A loop methionine, with aromatic side chains for neighbours, lay at the heart of the site studied on an archaeal peptidylprolyl isomerase, an enzyme that interconverts the cis and trans forms of peptide bonds preceding proline. A 123-residue nanobody directed at this site was varied one substitution at a time, each made on the best design so far, termed the parent sequence. All structures and changes in binding described here were computed, and none was measured.

The target sequence was: MPMRIPGRYAHARHILVGSKSEAQAILNEITNARKPLRMFKKMARDYSKCPTAEKKGDLGEFHERQMDPAFSRQVWAQELESCDCFIKTRFGFHLIWVHSRDD

The starting nanobody was: EVQLVESGGGLVQAGGSLRLFCAASGFTVSDYPMSWLRQAPGKRREWVALITPYGLTLYADSVKDRFTISRDNAKNTVSLQMNSLKPEDTAIYFCARAQNMFPGSFEDDYKYWGQGTQVTVSS

Folding the sequences together gives this model.
């Protein structure tokens, strides 16, 4: 059985947009929704500029070193099953929803 | 030593199909995000497709529904099936090992590159 690369793995979703104002507007929709995850998935499908929009932002499982460093730092820092901020990378602004991660 | 070697390029008529292969050595392709990129003469390099270690596949809008990225872990290869080819698909196609899952076209987005294989689509 092939071994996994050493390190930590996570399962997360993201929404990528081109401006801070777009990210803030989407964050407001998510935080005001009765069902934040459902809203996150809708916003990802409707507004994310990443091809993962088709999968409602789902990135699947990934290794901590197989993402932008700022993205990974946020994945391992934020509360699971929530979204209360966005971050910037050279790709744009990301809202992140972390389903699970290794500690 | 890490090496990536592309093959399968050639001349094909518009509407036709072609399959590209990328043979990897020095690492296991299923452990890393792997991408195909392309560069037409006089144009900047563009990202085409990516496959993650866990099987997520992503495509540029220009090739979505026509191209399929896949891998064969037993042969340690990545493939790109290209259907319904158009003249604008004419380019040198590169296989690359990605540093992250976000599609990018800059050299720094990829640690290792193949030398490329030419695809020419005639009308």
């Amino acid at each position: 059985m092939p071994m996994r690369i050493p390190g930590r793995y996570a399962h997360a979703r993201h929404i990528l947009v081109g401006s801070k104002s777009e990210a803030q507007a989407i964050l407001n929709e998510i935080t005001n929704a009765r069902k934040p995850l459902r809203m996150f998935k809708k916003m990802a499908r409707d507004y994310s500029k990443c091809p993962t929009a088709e999968k409602k932002g789902d990135l699947g499982e990934f290794h901590e070193r197989q993402m932008d460093p700022a993205f990974s730092r946020q994945v391992w820092a934020q509360e699971l099953e929530s979204c209360d901020c966005f971050i910037k990378t050279r790709f744009g602004f990301h809202l992140i929803w972390v389903h699970s991660r290794d500690d | 030593e890490v090496q990536l070697v592309e093959s399968g390029g050639g001349l094909v008529q518009a509407g036709g199909s072609l399959r590209l292969f990328c043979a990897a050595s020095g690492f296991t392709v299923s452990d890393y995000p792997m991408s195909w990129l392309r560069q037409a003469p006089g144009k900047r390099r563009e990202w085409v497709a990516l496959i993650t270690p866990y099987g997520l596949t992503l495509y540029a809008d220009s090739v979505k529904d026509r191209f399929t990225i896949s891998r064969d872990n037993a042969k340690n290869t990545v493939s790109l099936q290209m259907n319904s080819l158009k003249p604008e698909d004419t380019a040198i196609y590169f296989c690359a090992r990605a540093q992250n899952m976000f599609p990018g076209s800059f050299e720094d987005d990829y640690k290792y590159w193949g030398q490329g294989t030419q695809v020419t689509v005639s009308s």

Residues were numbered sequentially along each chain, without an antibody scheme. In the starting model, the binder's CDR3 gathered around that methionine, the target's M67, while CDR1 and CDR2 covered adjoining surfaces.

The first step, Q99E, replaced a CDR3 glutamine that only grazed the target's R65, Q66 and M67. The predicted outcome for binding was a steep decline. The variant could not be placed reliably on the target. Since glutamate closely matches glutamine in shape, the new charge or the loss of the amide may have been responsible.

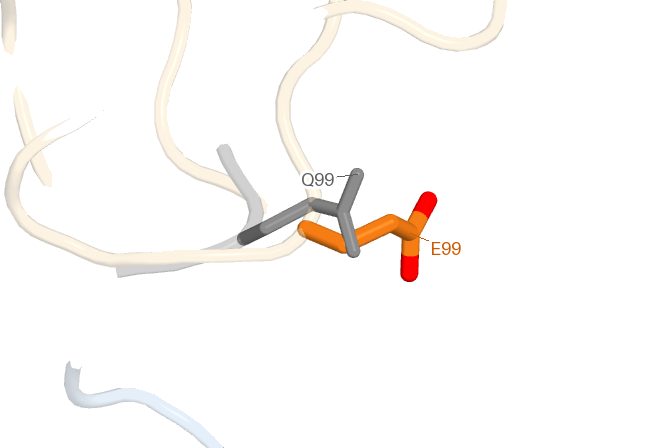
Close-up of Q99E, with the old side chain gray and the new one orange; target residues, blue in close-ups, are too distant to appear here. Throughout, dashed lines are the polar contacts of just the one model drawn; the text follows the consensus of the predictions, so the two can differ.

In CDR2, Y54S removed a tyrosine that rested against the target's Y9 and E61. Versus the parent sequence, the variant was predicted to bind better, and it was carried forward. The serine merely brushed the target's L59, G60 and E61, suggesting that the bulky ring had cost more beside this strand than its contacts repaid.

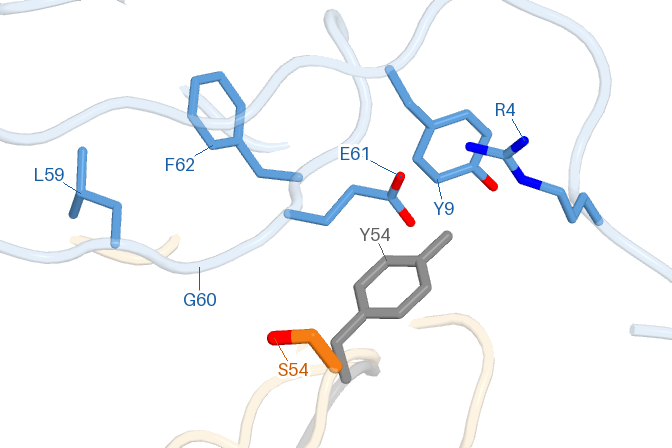
Y54S, shown with target residues Y9, L59, G60 and E61.

L58W enlarged a CDR2 leucine lying against P51 and T52 in a target helix. Modelled binding after this substitution was weaker, and leucine was retained. The tryptophan kept both contacts and also reached the target's L59, but its rigid ring probably fitted the available space less comfortably.

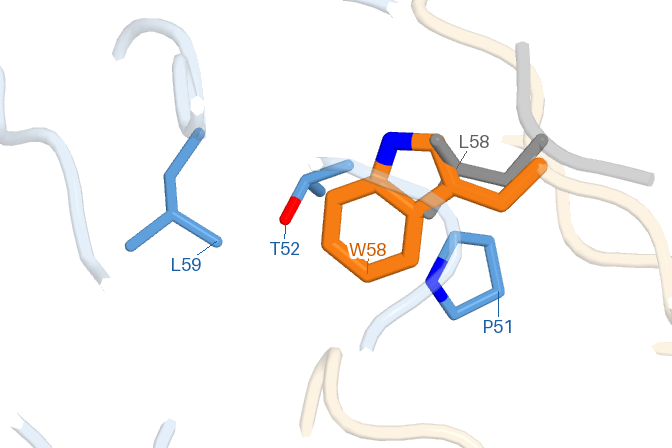
L58W beside the target's P51, T52 and L59.

F106R exchanged a CDR3 phenylalanine in marginal contact with the target's R90. Assessed against the target, the variant showed a gain in predicted affinity and became the parent sequence. The new arginine packed against R90, bringing two positive charges together, so the contacts did not readily explain the gain. The binder's D109, which formed a salt bridge with R90, may have tempered the repulsion.

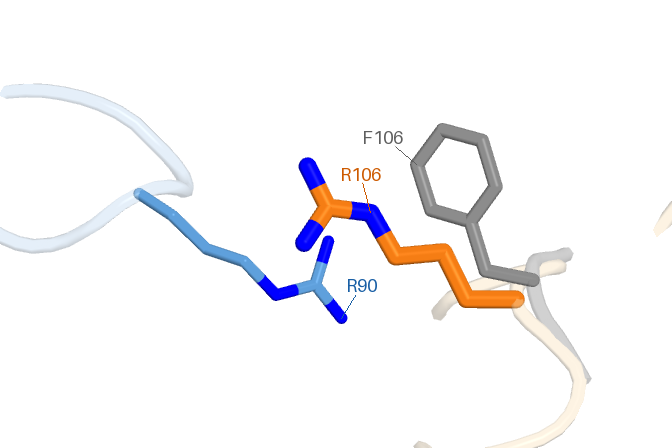
F106R and the target's R90.

P53N altered a CDR2 proline that lightly touched the target's Q66. The prediction made this a losing substitution, and it was set aside. Asparagine made only glancing contact with the target's Y9, E61 and Q66, presumably too little to compensate for the backbone restraint that proline had supplied.

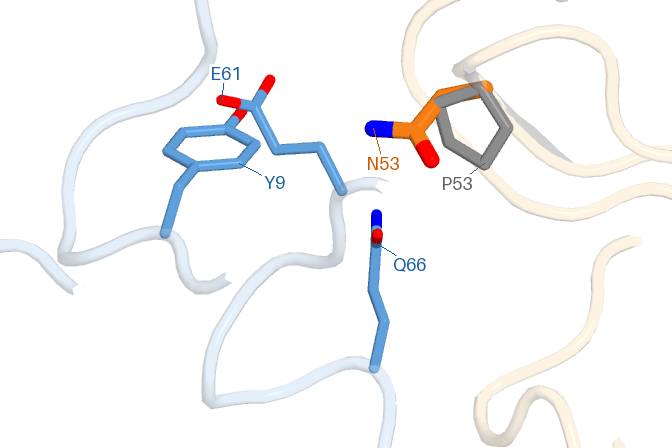
P53N with target residues Y9, E61 and Q66.

N100Q added one methylene group to a CDR3 asparagine that leaned on the target's M67. The variant was flagged as likely to bind far more loosely than the parent sequence. Glutamine packed against the target's M67 and F91, which did not account for the loss; the longer side chain may have moved the amide out of a favorable polar position.

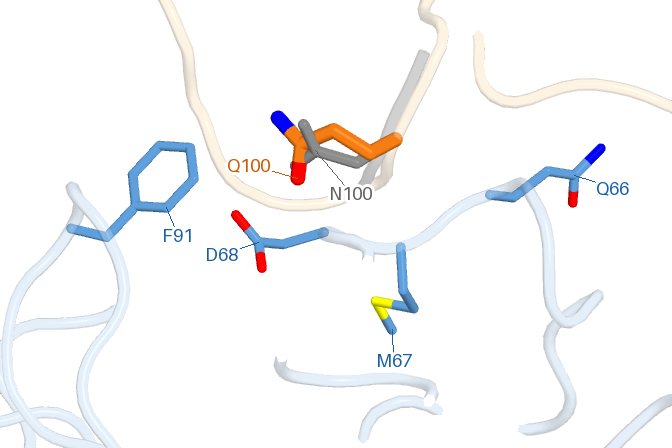
N100Q among the target's Q66, M67, D68 and F91.

Q99N shortened the CDR3 glutamine at the edge of the target's R65, Q66 and M67. The computed outcome was a large decline in binding, with no dependable bound arrangement. Charge alone therefore could not explain the sensitivity of this position. Both the length and the neutral amide of glutamine seemed to matter, perhaps in shaping CDR3.

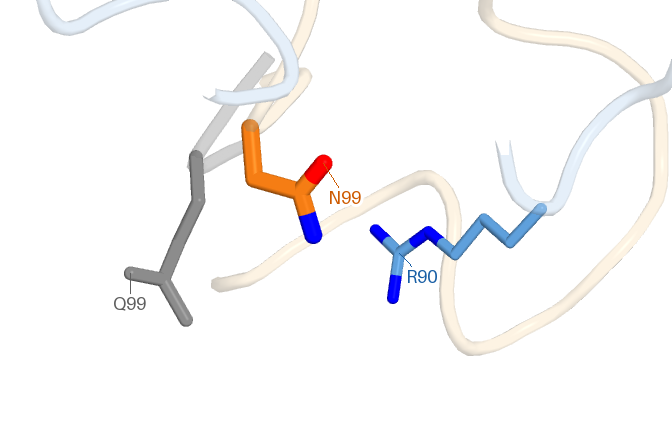
Q99N, drawn with the target's R90.

In CDR1, P33Y put tyrosine in place of a proline seated against the target's Q66. Relative to the parent sequence, the variant was expected to bind far worse. No convincing complex was obtained, possibly because the ring could not be accommodated so close to the target loop, or because CDR1 depended on the stiffness of proline.

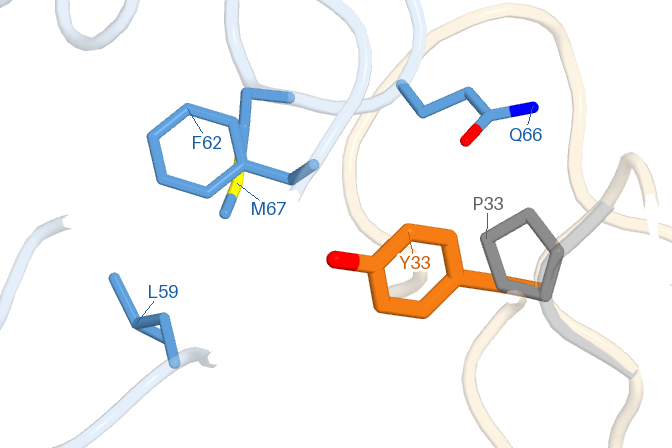
P33Y laid onto the earlier design's pose, with target residues L59, F62, Q66 and M67.

M101D changed a CDR3 methionine that nestled among the target's L59, F62 and M67 and shared a backbone-to-backbone hydrogen bond with Q66. Predicted binding afterwards was much weaker, and the nanobody's placement became uncertain. A short, charged side chain would probably have left this hydrophobic patch unfilled while paying heavily to shed its water.

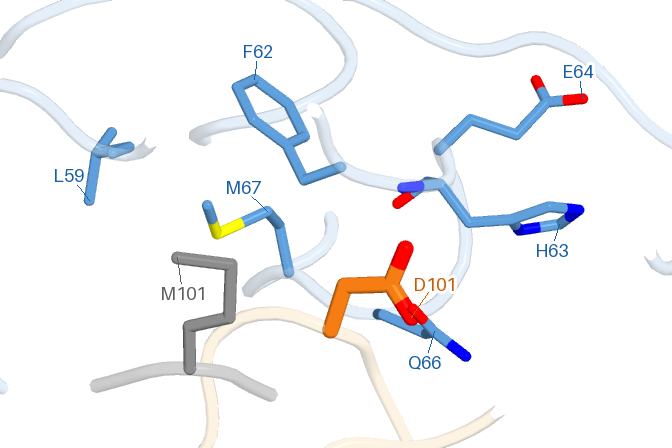
M101D superimposed on the earlier design's pose, near the target's L59, F62, Q66 and M67.

D31L replaced a CDR1 aspartate that touched the target's I5 and hydrogen-bonded through its backbone to Q66. The variant registered a gain in computed affinity and was adopted as the parent sequence. Leucine preserved both interactions and added the target's M3, while the binder's F102 gained contact with the target's D68. A nonpolar side chain was plausibly the better partner for methionine and isoleucine.

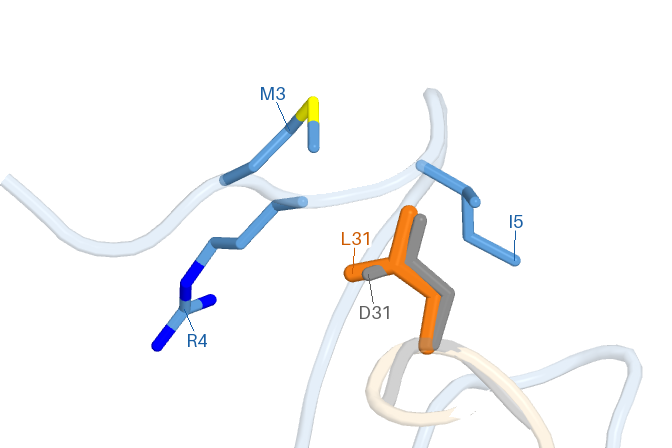
D31L alongside the target's M3, R4 and I5.

L56S trimmed a CDR2 leucine that lay across the target's K55 and L59. By prediction, this substitution lost by a wide margin. Serine held no persistent contact with the target, which implied that nonpolar packing against L59 and the lysine's aliphatic stem had been an important support.

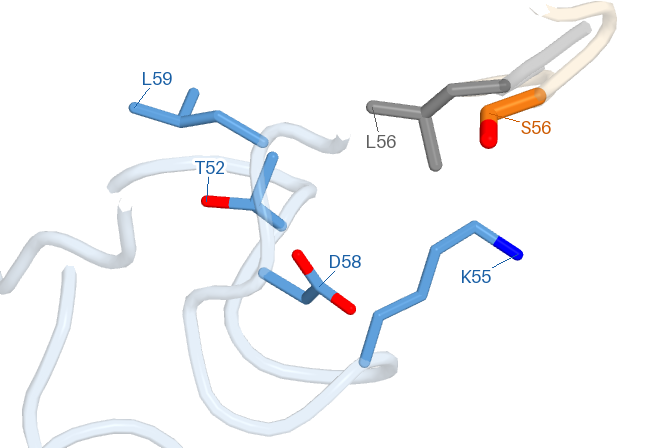
L56S with target residues T52, K55, D58 and L59.

S54K lengthened the CDR2 serine that skimmed the target's L59, G60 and E61. The model marked it as probably looser in binding than the parent sequence, and serine stayed. Lysine packed against E61 and formed a salt bridge with it, apparently without repaying the cost of confining a long side chain. Like tyrosine, it made closer contact than serine and fared worse.

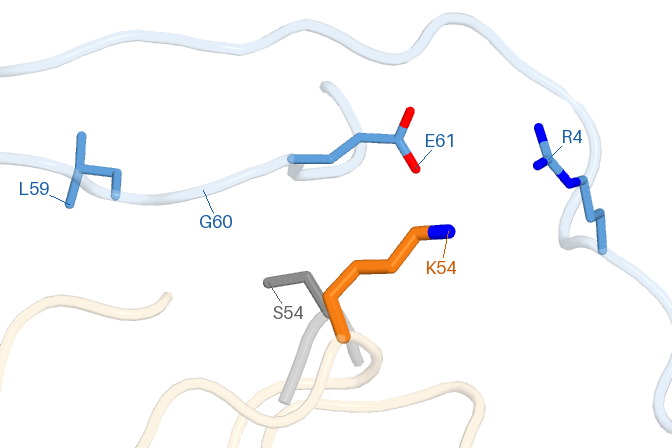
S54K beside the target's R4, L59, G60 and E61.

P33K introduced a flexible, positive side chain at the CDR1 proline abutting the target's Q66. The expected result was a sharp decline in binding. As with tyrosine, no reliable pose emerged, so the difficulty did not seem peculiar to an aromatic ring.

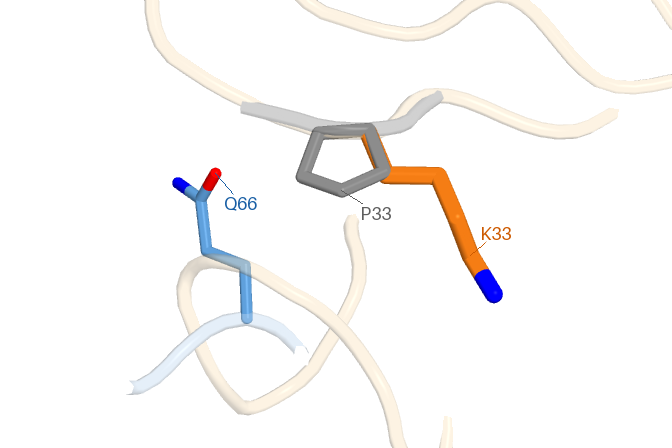
P33K laid onto the earlier design's pose, with the target's Q66.

L56E placed an acid where the CDR2 leucine met the target's K55 and L59. Compared with the parent sequence, it was modelled to bind far worse. Glutamate formed a salt bridge with K55, but the leucine's packing disappeared, as did the contact between the binder's F102 and the target's D68. Together with the serine result, this pointed to a need for hydrophobic bulk.

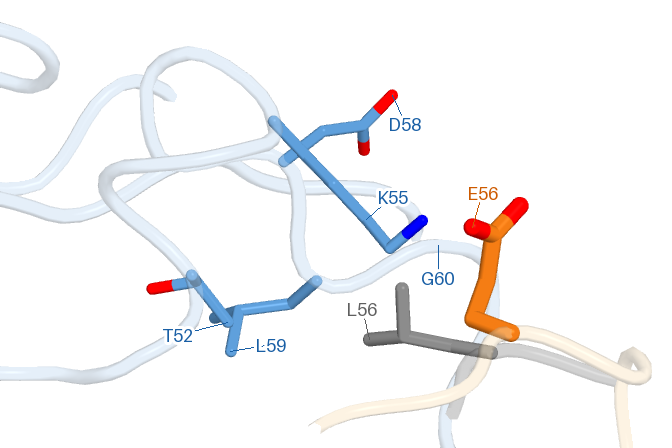
L56E among target residues T52, K55, D58 and L59.

P33D put a short, negative side chain in place of the CDR1 proline next to the target's Q66. Computed binding after this step was far weaker, and the complex could not be modelled with confidence. Neither charge had been tolerated, and the modest size of aspartate argued against bulk as the sole cause.

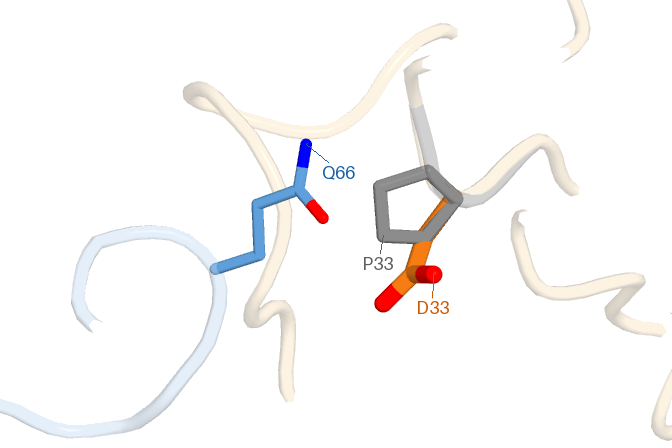
P33D superimposed on the earlier design's pose, beside the target's Q66.

T28S removed a methyl group from a CDR1 threonine resting on the target's M3. Evaluated against the target, the variant showed essentially no change in predicted affinity, and the parent sequence was kept. Serine touched M3 only faintly, suggesting that this peripheral contact contributed little.

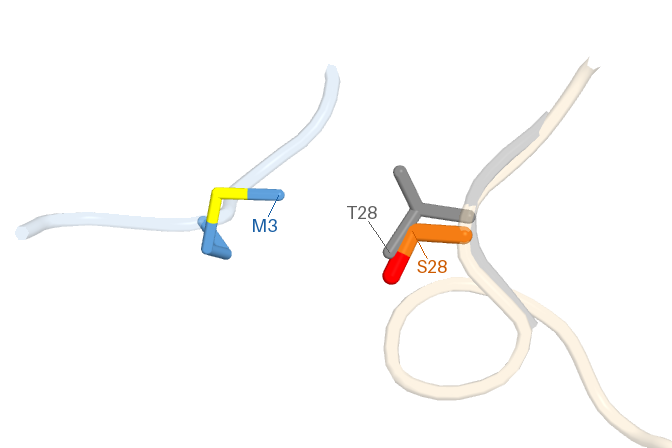
T28S and the target's M3.

P33H set an imidazole ring at the CDR1 position where proline pressed on the target's Q66. The substitution was judged a heavy loser in predicted binding. It too yielded no trustworthy pose. The common failure of such different side chains suggested that proline's compact shape and constrained backbone were what the position required.

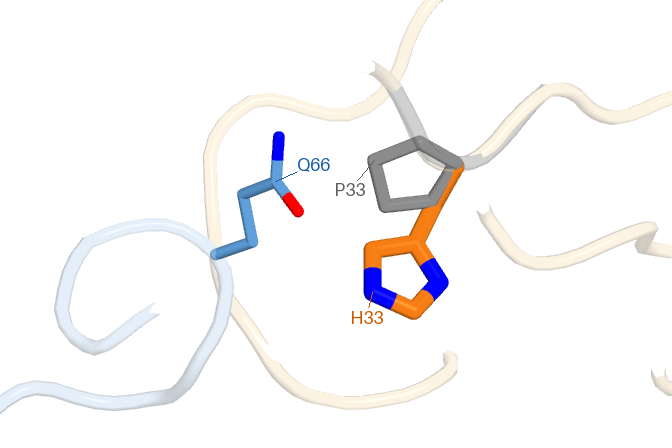
P33H laid onto the earlier design's pose, near the target's Q66.

F102Y added a hydroxyl to the CDR3 phenylalanine enclosed by the target's H14, M67, D68, F71, F91 and H94. The prediction flagged it as probably much looser than the parent sequence. Tyrosine kept all these contacts except D68, and the binder's M101 lost its packing against the target's L59. The pocket seemed to lack room or a partner for the hydroxyl, which may have displaced the neighbouring part of the loop.

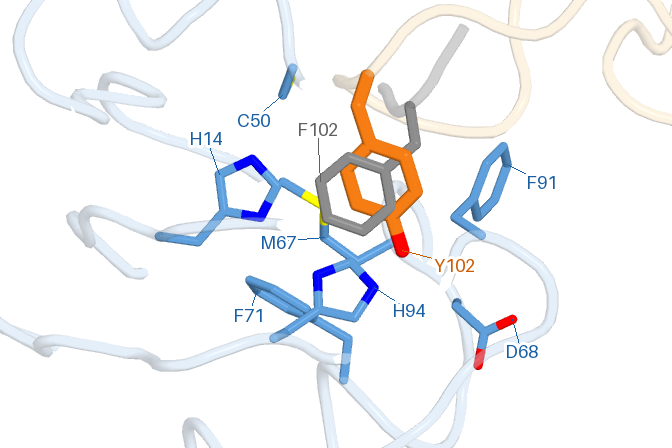
F102Y with target residues H14, M67, D68, F71, F91 and H94.

The best design overall carried Y54S, F106R and D31L. It was predicted to bind far better than the starting nanobody, and its interface was modelled with confidence.

Its sequence was: EVQLVESGGGLVQAGGSLRLFCAASGFTVSLYPMSWLRQAPGKRREWVALITPSGLTLYADSVKDRFTISRDNAKNTVSLQMNSLKPEDTAIYFCARAQNMFPGSREDDYKYWGQGTQVTVSS

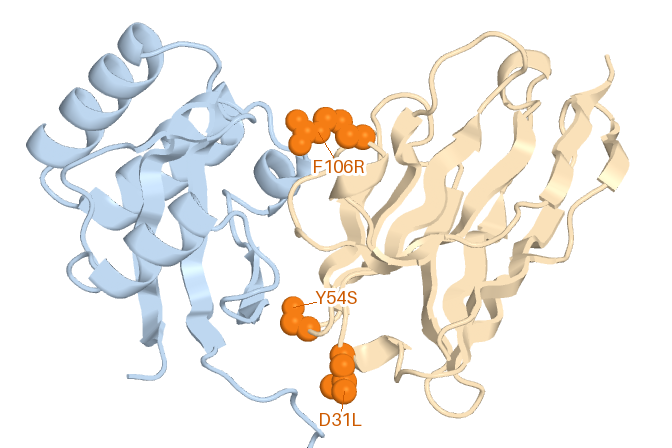
The whole final complex, with the target pale blue, the binder pale orange and the side chains that differ from the start as orange spheres.

Taken together, the predictions favored a binder with a hydrophobic CDR3 core: phenylalanine at 102, in the pocket lined by the target's H14, M67, F71, F91 and H94, and methionine at 101, against the target's L59, F62 and M67. Around this core they preferred glutamine at binder position 99, proline at 33 and 53, and asparagine at 100, which in the final model hydrogen-bonded to the backbone of the target's D68. Leucine suited binder positions 56, 58 and 31, covering respectively the target's K55 and L59, its P51 and T52, and its M3 and I5. A small serine was favored at binder position 54 and, for less evident reasons, arginine at 106, while 28 accepted threonine or serine.

The predictions disfavored polar or charged replacements at binder positions 56, 101 and 102, large side chains at 54, tryptophan at 58, the loss of proline at 33 or 53, and even conservative substitutions at 99 and 100. New salt bridges to the target's K55 or E61 accompanied weaker predicted binding, so on this surface a well-fitted side chain appeared to be worth more than an added charge pair.